Nanobody substitutions against a Ditylenchus destructor acetyltransferase

The starting design is a nanobody that lays CDR2 across a sheet of the target, a GNAT-family acetyltransferase domain protein from Ditylenchus destructor, while CDR3 reaches the neighbouring strands and a charged loop. Residues are numbered sequentially along each chain, not by an antibody scheme.

Target: MMNFQVWPGIDTYTGVYCTFAFGAFIEEKADETTLEQLVGAIALNDVVPFRREEYTRILNDDAEKYGYITYFLTHPDTKYRGQGIGSNLYRKVLAEYKKRFKRNKYGLFLDVGQRKLEQKKMYEHLGLRKVGEFGYGESDVDDVYAITWNTS

Starting binder: QVQLVESGGGLVQAGGSLRLSCAASGRTFSVINVGWFRQAPGKEREFVAAIYLAFGMTYYADSVKGRFTISRDNAKNTVYLQMNSLKPEDTAVYYCAADGDPKGLDIEPEDYDYWGQGTQVTVSS

In CDR2, binder F55 and M57 cover largely nonpolar target surface around L73. In CDR3, binder K103 pairs with target D111, and acidic binder residues face target R115 and K116. All structures are modelled, and each effect comes from comparing computed interfaces rather than from measurement. Each mutant is built on the parent sequence, meaning the best design up to that point.

With P102R in CDR3, the binder is predicted to far outperform the starting design. The proline touches only target Y71. The arginine also lies against target T70 and forms a backbone-to-backbone hydrogen bond with F72, while binder D111 gains a salt bridge to target K116. The longer, more flexible residue may seat the loop better along the strand. P102R joins the parent sequence.

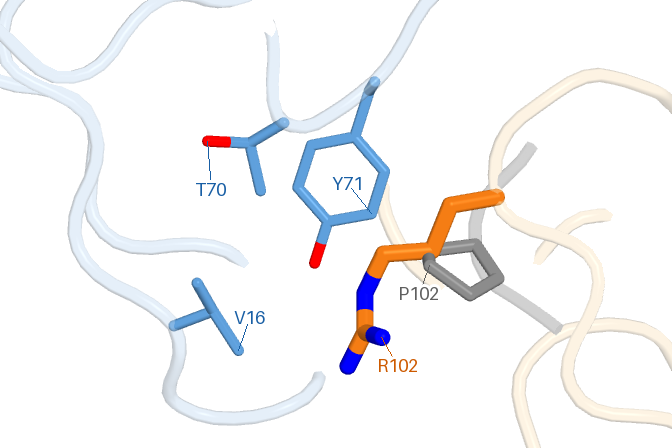
P102R near target V16, T70 and Y71, with the old side chain in gray, the new one in orange and target residues in blue. Only one of the repeated predictions is pictured each time, with dashes for its possible hydrogen bonds; the text counts only contacts that most of the models share.

Predicted binding after I32F in CDR1 is sharply reduced. The isoleucine rests on target T14, and the ring reaches further, to V16 and Y71. Binder R102 picks up polar contacts with target Y68 and D111 but loses its backbone bond to F72, suggesting that the added bulk displaces CDR3.

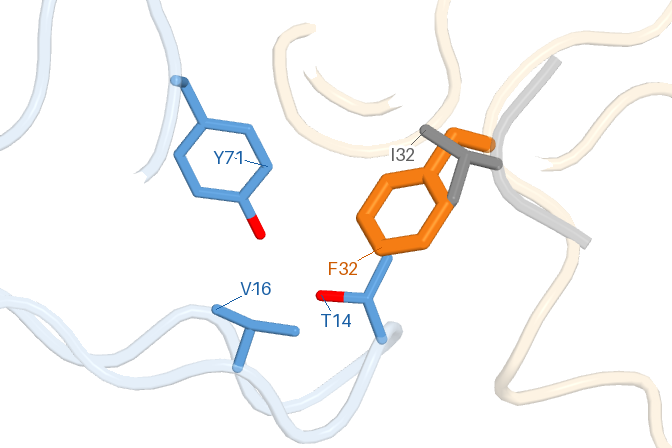
I32F with target T14, V16 and Y71.

If D111E were made in the binder's CDR3, binding would be expected to stay about the same. The aspartate pairs with target R115 and K116, the glutamate with K116 alone. Keeping the negative charge appears to be enough, and the parent sequence is retained.

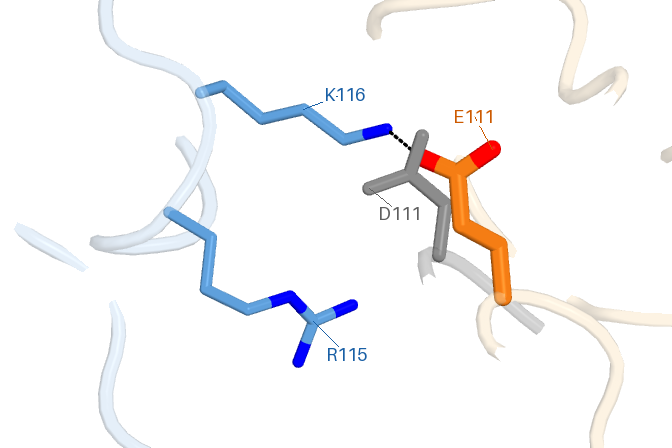
Binder D111E with target R115 and K116.

Assuming the binder acquires D101W in CDR3, the modelled complex is much less stable. Tryptophan still touches target K116 but cannot form the aspartate's salt bridge. Binder R102 also loses its bond to target F72, and binder I107 leaves target P76, so the cost probably combines lost charge pairing with a disturbed loop.

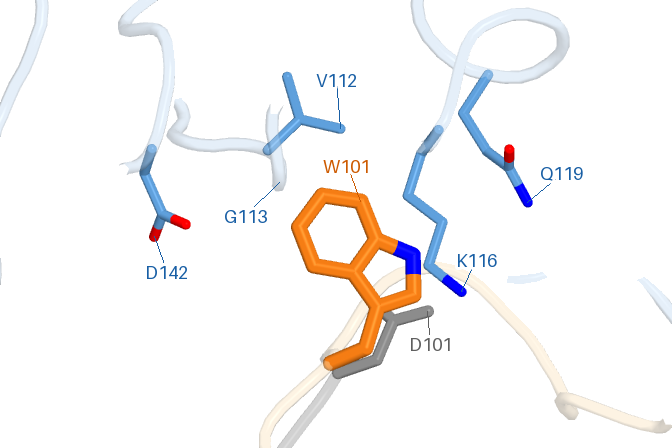
D101W with target V112, K116, Q119 and D142.

The L53V form of the binder is predicted to grip the target about as tightly as the parent sequence. Both CDR2 side chains touch target Y13, so the leucine's extra length seems to add little. The substitution is not kept.

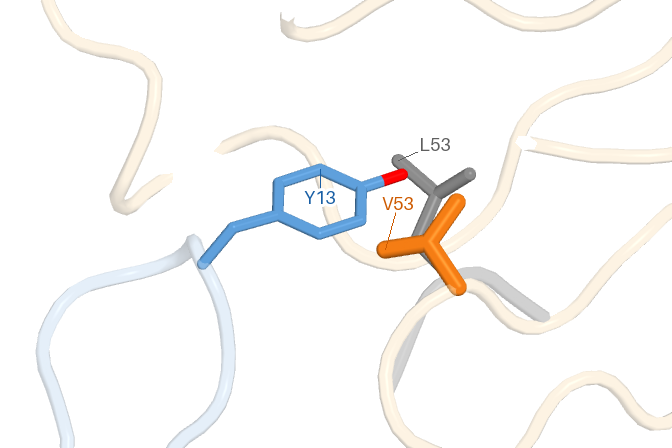
L53V with target Y13.

Next to the parent sequence, the V31R mutant is predicted to bind far worse. This CDR1 valine only grazes target T14, yet with arginine the model finds no reliable placement for the binder. A long, charged side chain may be hard to accommodate here, but there are no dependable contacts to show why.

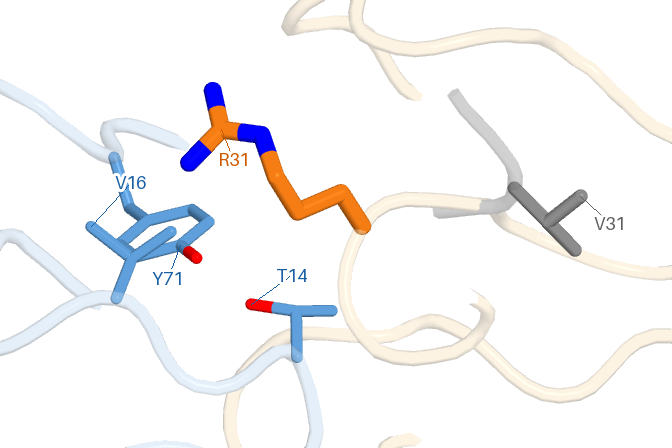
V31R, overlaid on the parent's pose, with target T14, V16 and Y71.

With F55M in CDR2, the binder falls far short of the parent sequence in the model. The phenylalanine sits among target W7, I10, A41, Y71 and L73, and methionine loses I10 and L73. The bond from binder R102 to target F72 also goes, and binder D113 comes close to the like-charged target D140. A flexible chain probably fills this hydrophobic pocket less well than a flat ring.

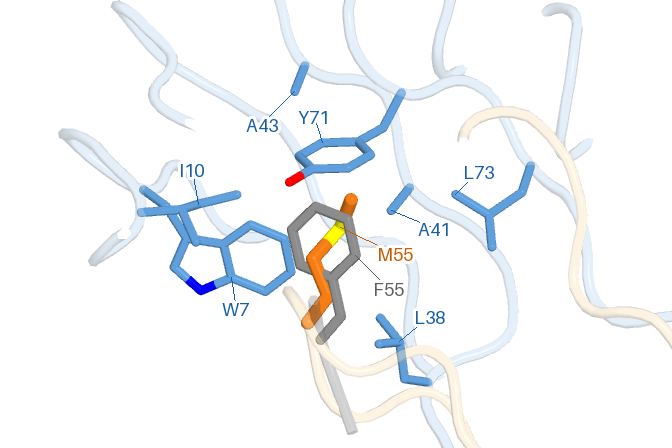
F55M with target W7, I10, A41, Y71 and L73.

Predicted binding after A54V in CDR2 is improved. The alanine touches target T12 and Y71. The valine keeps Y71, and binder K103 gains close contact with target D111. A slightly larger nonpolar group may fit more snugly, though the contacts at position 54 do not themselves show a gain. The parent sequence becomes A54V/P102R.

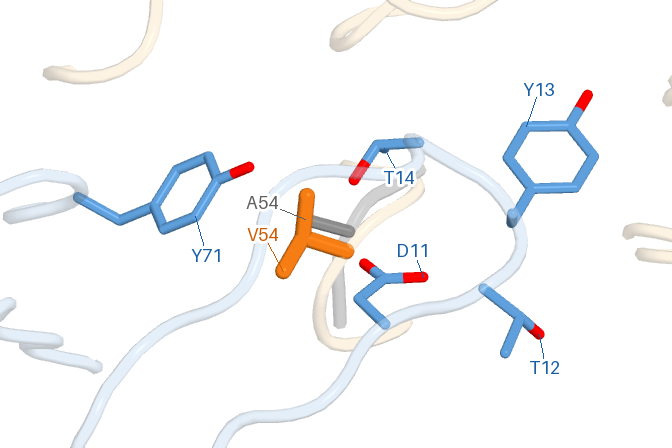
A54V with target T12, Y13 and Y71.

If Y52L were made in CDR2, binding would be expected to suffer badly. The tyrosine lies against target Y71 and L73, whereas leucine reaches only L73. Binder K103 also loses contact with target F72, which suggests that the effect spreads to CDR3.

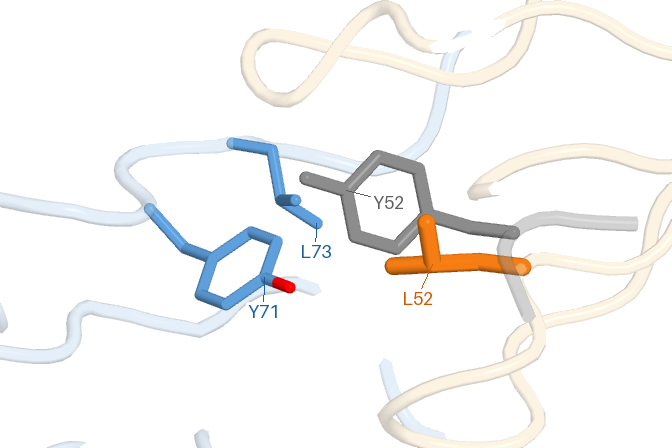
Y52L with target Y71 and L73.

Assuming the binder acquires R102Q, the complex is predicted to be much less stable. In this parent sequence the arginine touches target F50 and Y71 and makes the backbone bond to F72. Glutamine keeps only Y71. It is shorter and uncharged, and either difference could weaken the seating of the loop.

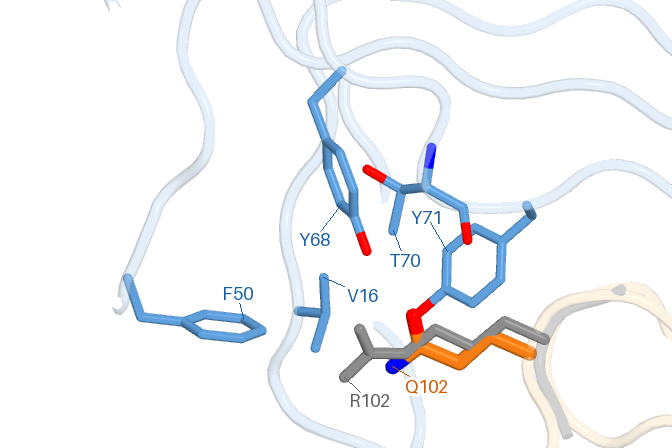
R102Q with target F50, T70 and Y71.

The L53F form of the binder is predicted to grip the target less tightly. The ring touches target Y13 as leucine does, but binder M57 loses target G40 and binder K103 sits less closely against target D111. Extra bulk here seems to unsettle more useful contacts elsewhere.

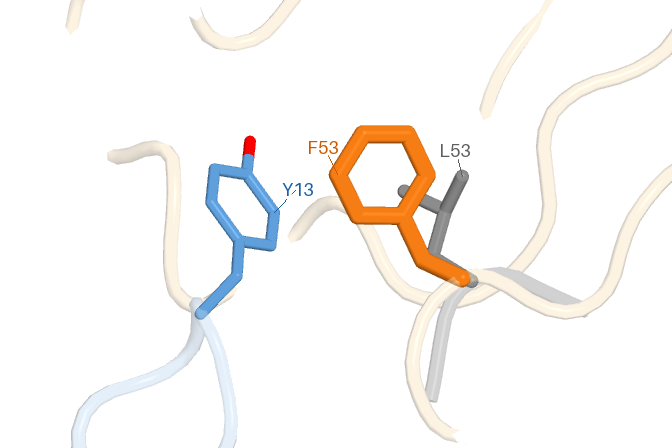
L53F with target Y13.

Next to the parent sequence, the R102F mutant binds far worse in the model. The ring contacts target V16, T70 and Y71, but the arginine's F50 contact and backbone bond to F72 are gone. Binder K103 also loses target F72 and its hydrogen bond to the backbone of target D111. Nonpolar contact apparently does not make up for these losses.

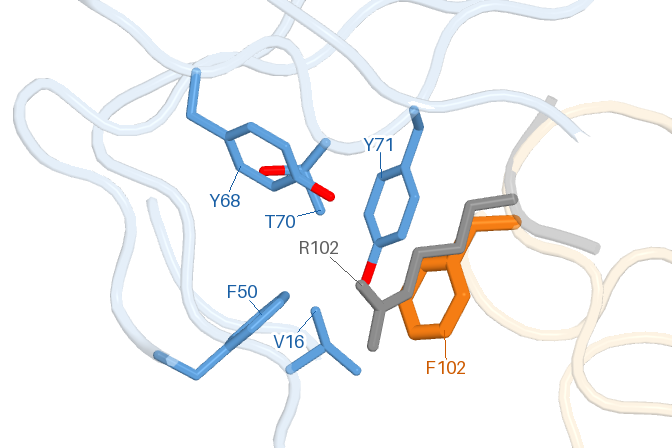
R102F with target V16, F50, T70 and Y71.

With Y52N, the binder is predicted to outperform the parent sequence. Asparagine keeps target L73 and gives up Y71, just as leucine does, so losing Y71 cannot by itself account for the Y52L result. Here binder K103 loses nothing. A small polar residue may suit the loop's shape, but the contacts do not explain the gain. The parent sequence becomes Y52N/A54V/P102R.

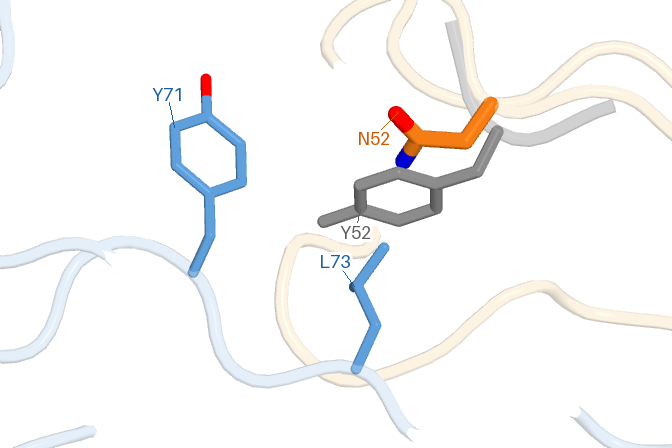
Y52N with target Y71 and L73.

Predicted binding after F55Y is greatly reduced. Tyrosine keeps target W7, I10, A41 and Y71 but loses L73, and the salt bridge from binder K103 to target D111 breaks. The added hydroxyl probably fits poorly in this nonpolar pocket and shifts the ring.

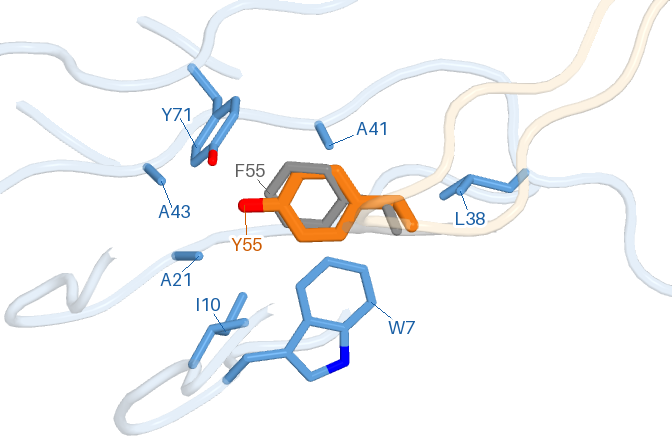
F55Y with target W7, I10, A41 and Y71.

If L53I were made, binding would be expected to change little. In this parent sequence the leucine only brushes target Y13, and isoleucine makes no lasting target contact. Binder R102 gains a hydrogen bond to target Y71 without evident benefit, and the leucine stays.

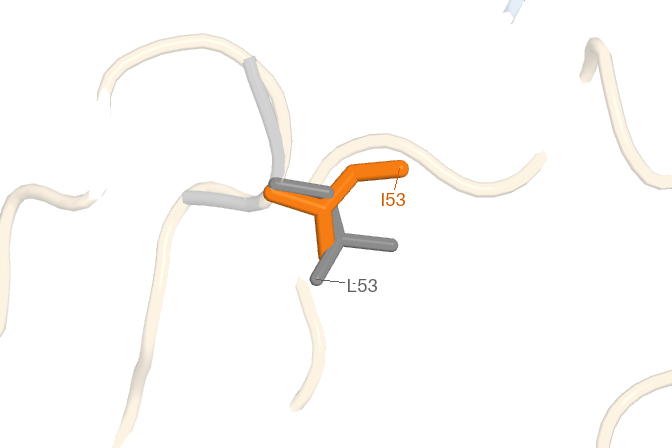
L53I, with no target residue near enough to be drawn.

Assuming the binder acquires M57Y in CDR2, the predicted complex is far less stable. Methionine lies along target L38, V39 and G40 and touches L73 and H75. With tyrosine, no trustworthy binding arrangement emerges. A rigid, wider ring plausibly cannot follow the surface as the flexible chain does.

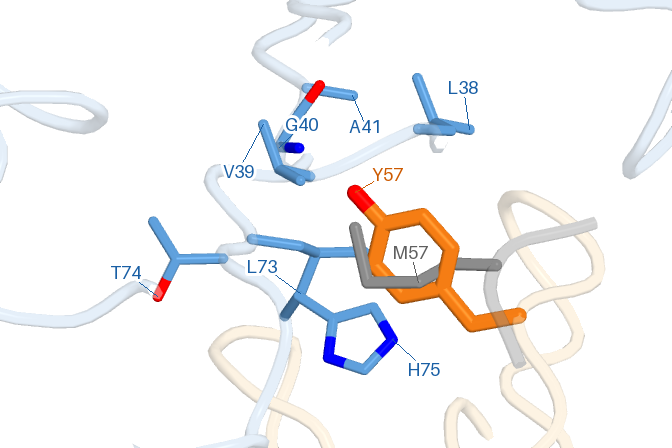
M57Y with target L38, V39, G40, L73 and H75.

The R102P form of the binder, which restores the original residue, is predicted to grip the target much less tightly. Proline loses target T70 but keeps Y71 and, this time, the backbone bond to F72, so that bond alone does not explain arginine's advantage. Binder K103 loses target V112, and binder E110 and D111 both lose target R115. Arginine may help to position the rest of CDR3.

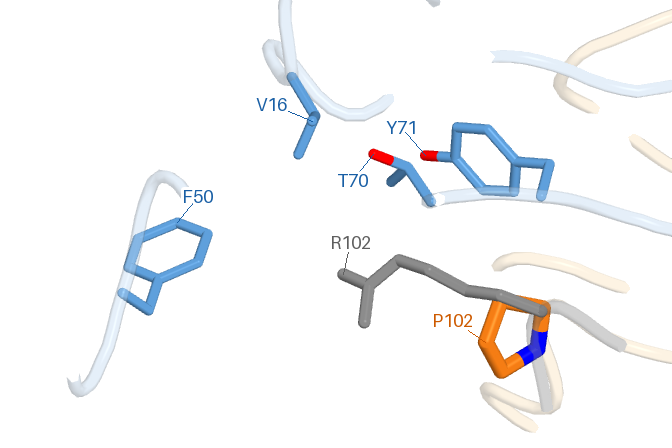
R102P with target V16, F50, T70 and Y71.

The best design overall is Y52N/A54V/P102R, with a confidently modelled interface and predicted binding far better than at the start.

Final binder: QVQLVESGGGLVQAGGSLRLSCAASGRTFSVINVGWFRQAPGKEREFVAAINLVFGMTYYADSVKGRFTISRDNAKNTVYLQMNSLKPEDTAVYYCAADGDRKGLDIEPEDYDYWGQGTQVTVSS

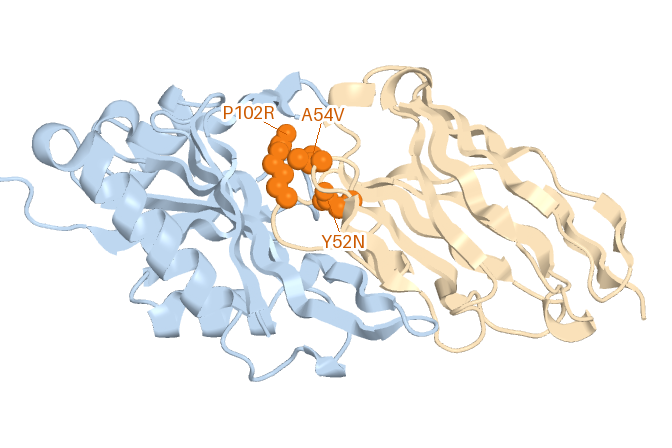
The final complex, with the target in pale blue, the binder in pale orange and the side chains that differ from the start as orange spheres.

Against this target, the predictions favor a close nonpolar fit in CDR2: phenylalanine at binder position 55 in the pocket formed by target W7, I10, A41, Y71 and L73, flexible methionine at 57 along target L38 to G40, and valine at 54 beside target Y71. Asparagine is preferred at 52, while 53 accepts leucine, valine or isoleucine. In CDR3 they favor arginine at 102 along target T70 to F72, with binder K103 left free to pair with target D111. Acidic side chains suit the target's R115/K116 loop, with aspartate at binder 101 and either acid at binder 111.

The predictions argue against arginine at binder position 31, new aromatic bulk at 32, 53, 57 or 101, leucine at 52, methionine or tyrosine at 55, and proline, glutamine or phenylalanine at 102. Above all, they disfavor substitutions that loosen the hold of binder R102 and K103, even when the new side chain touches more of the target.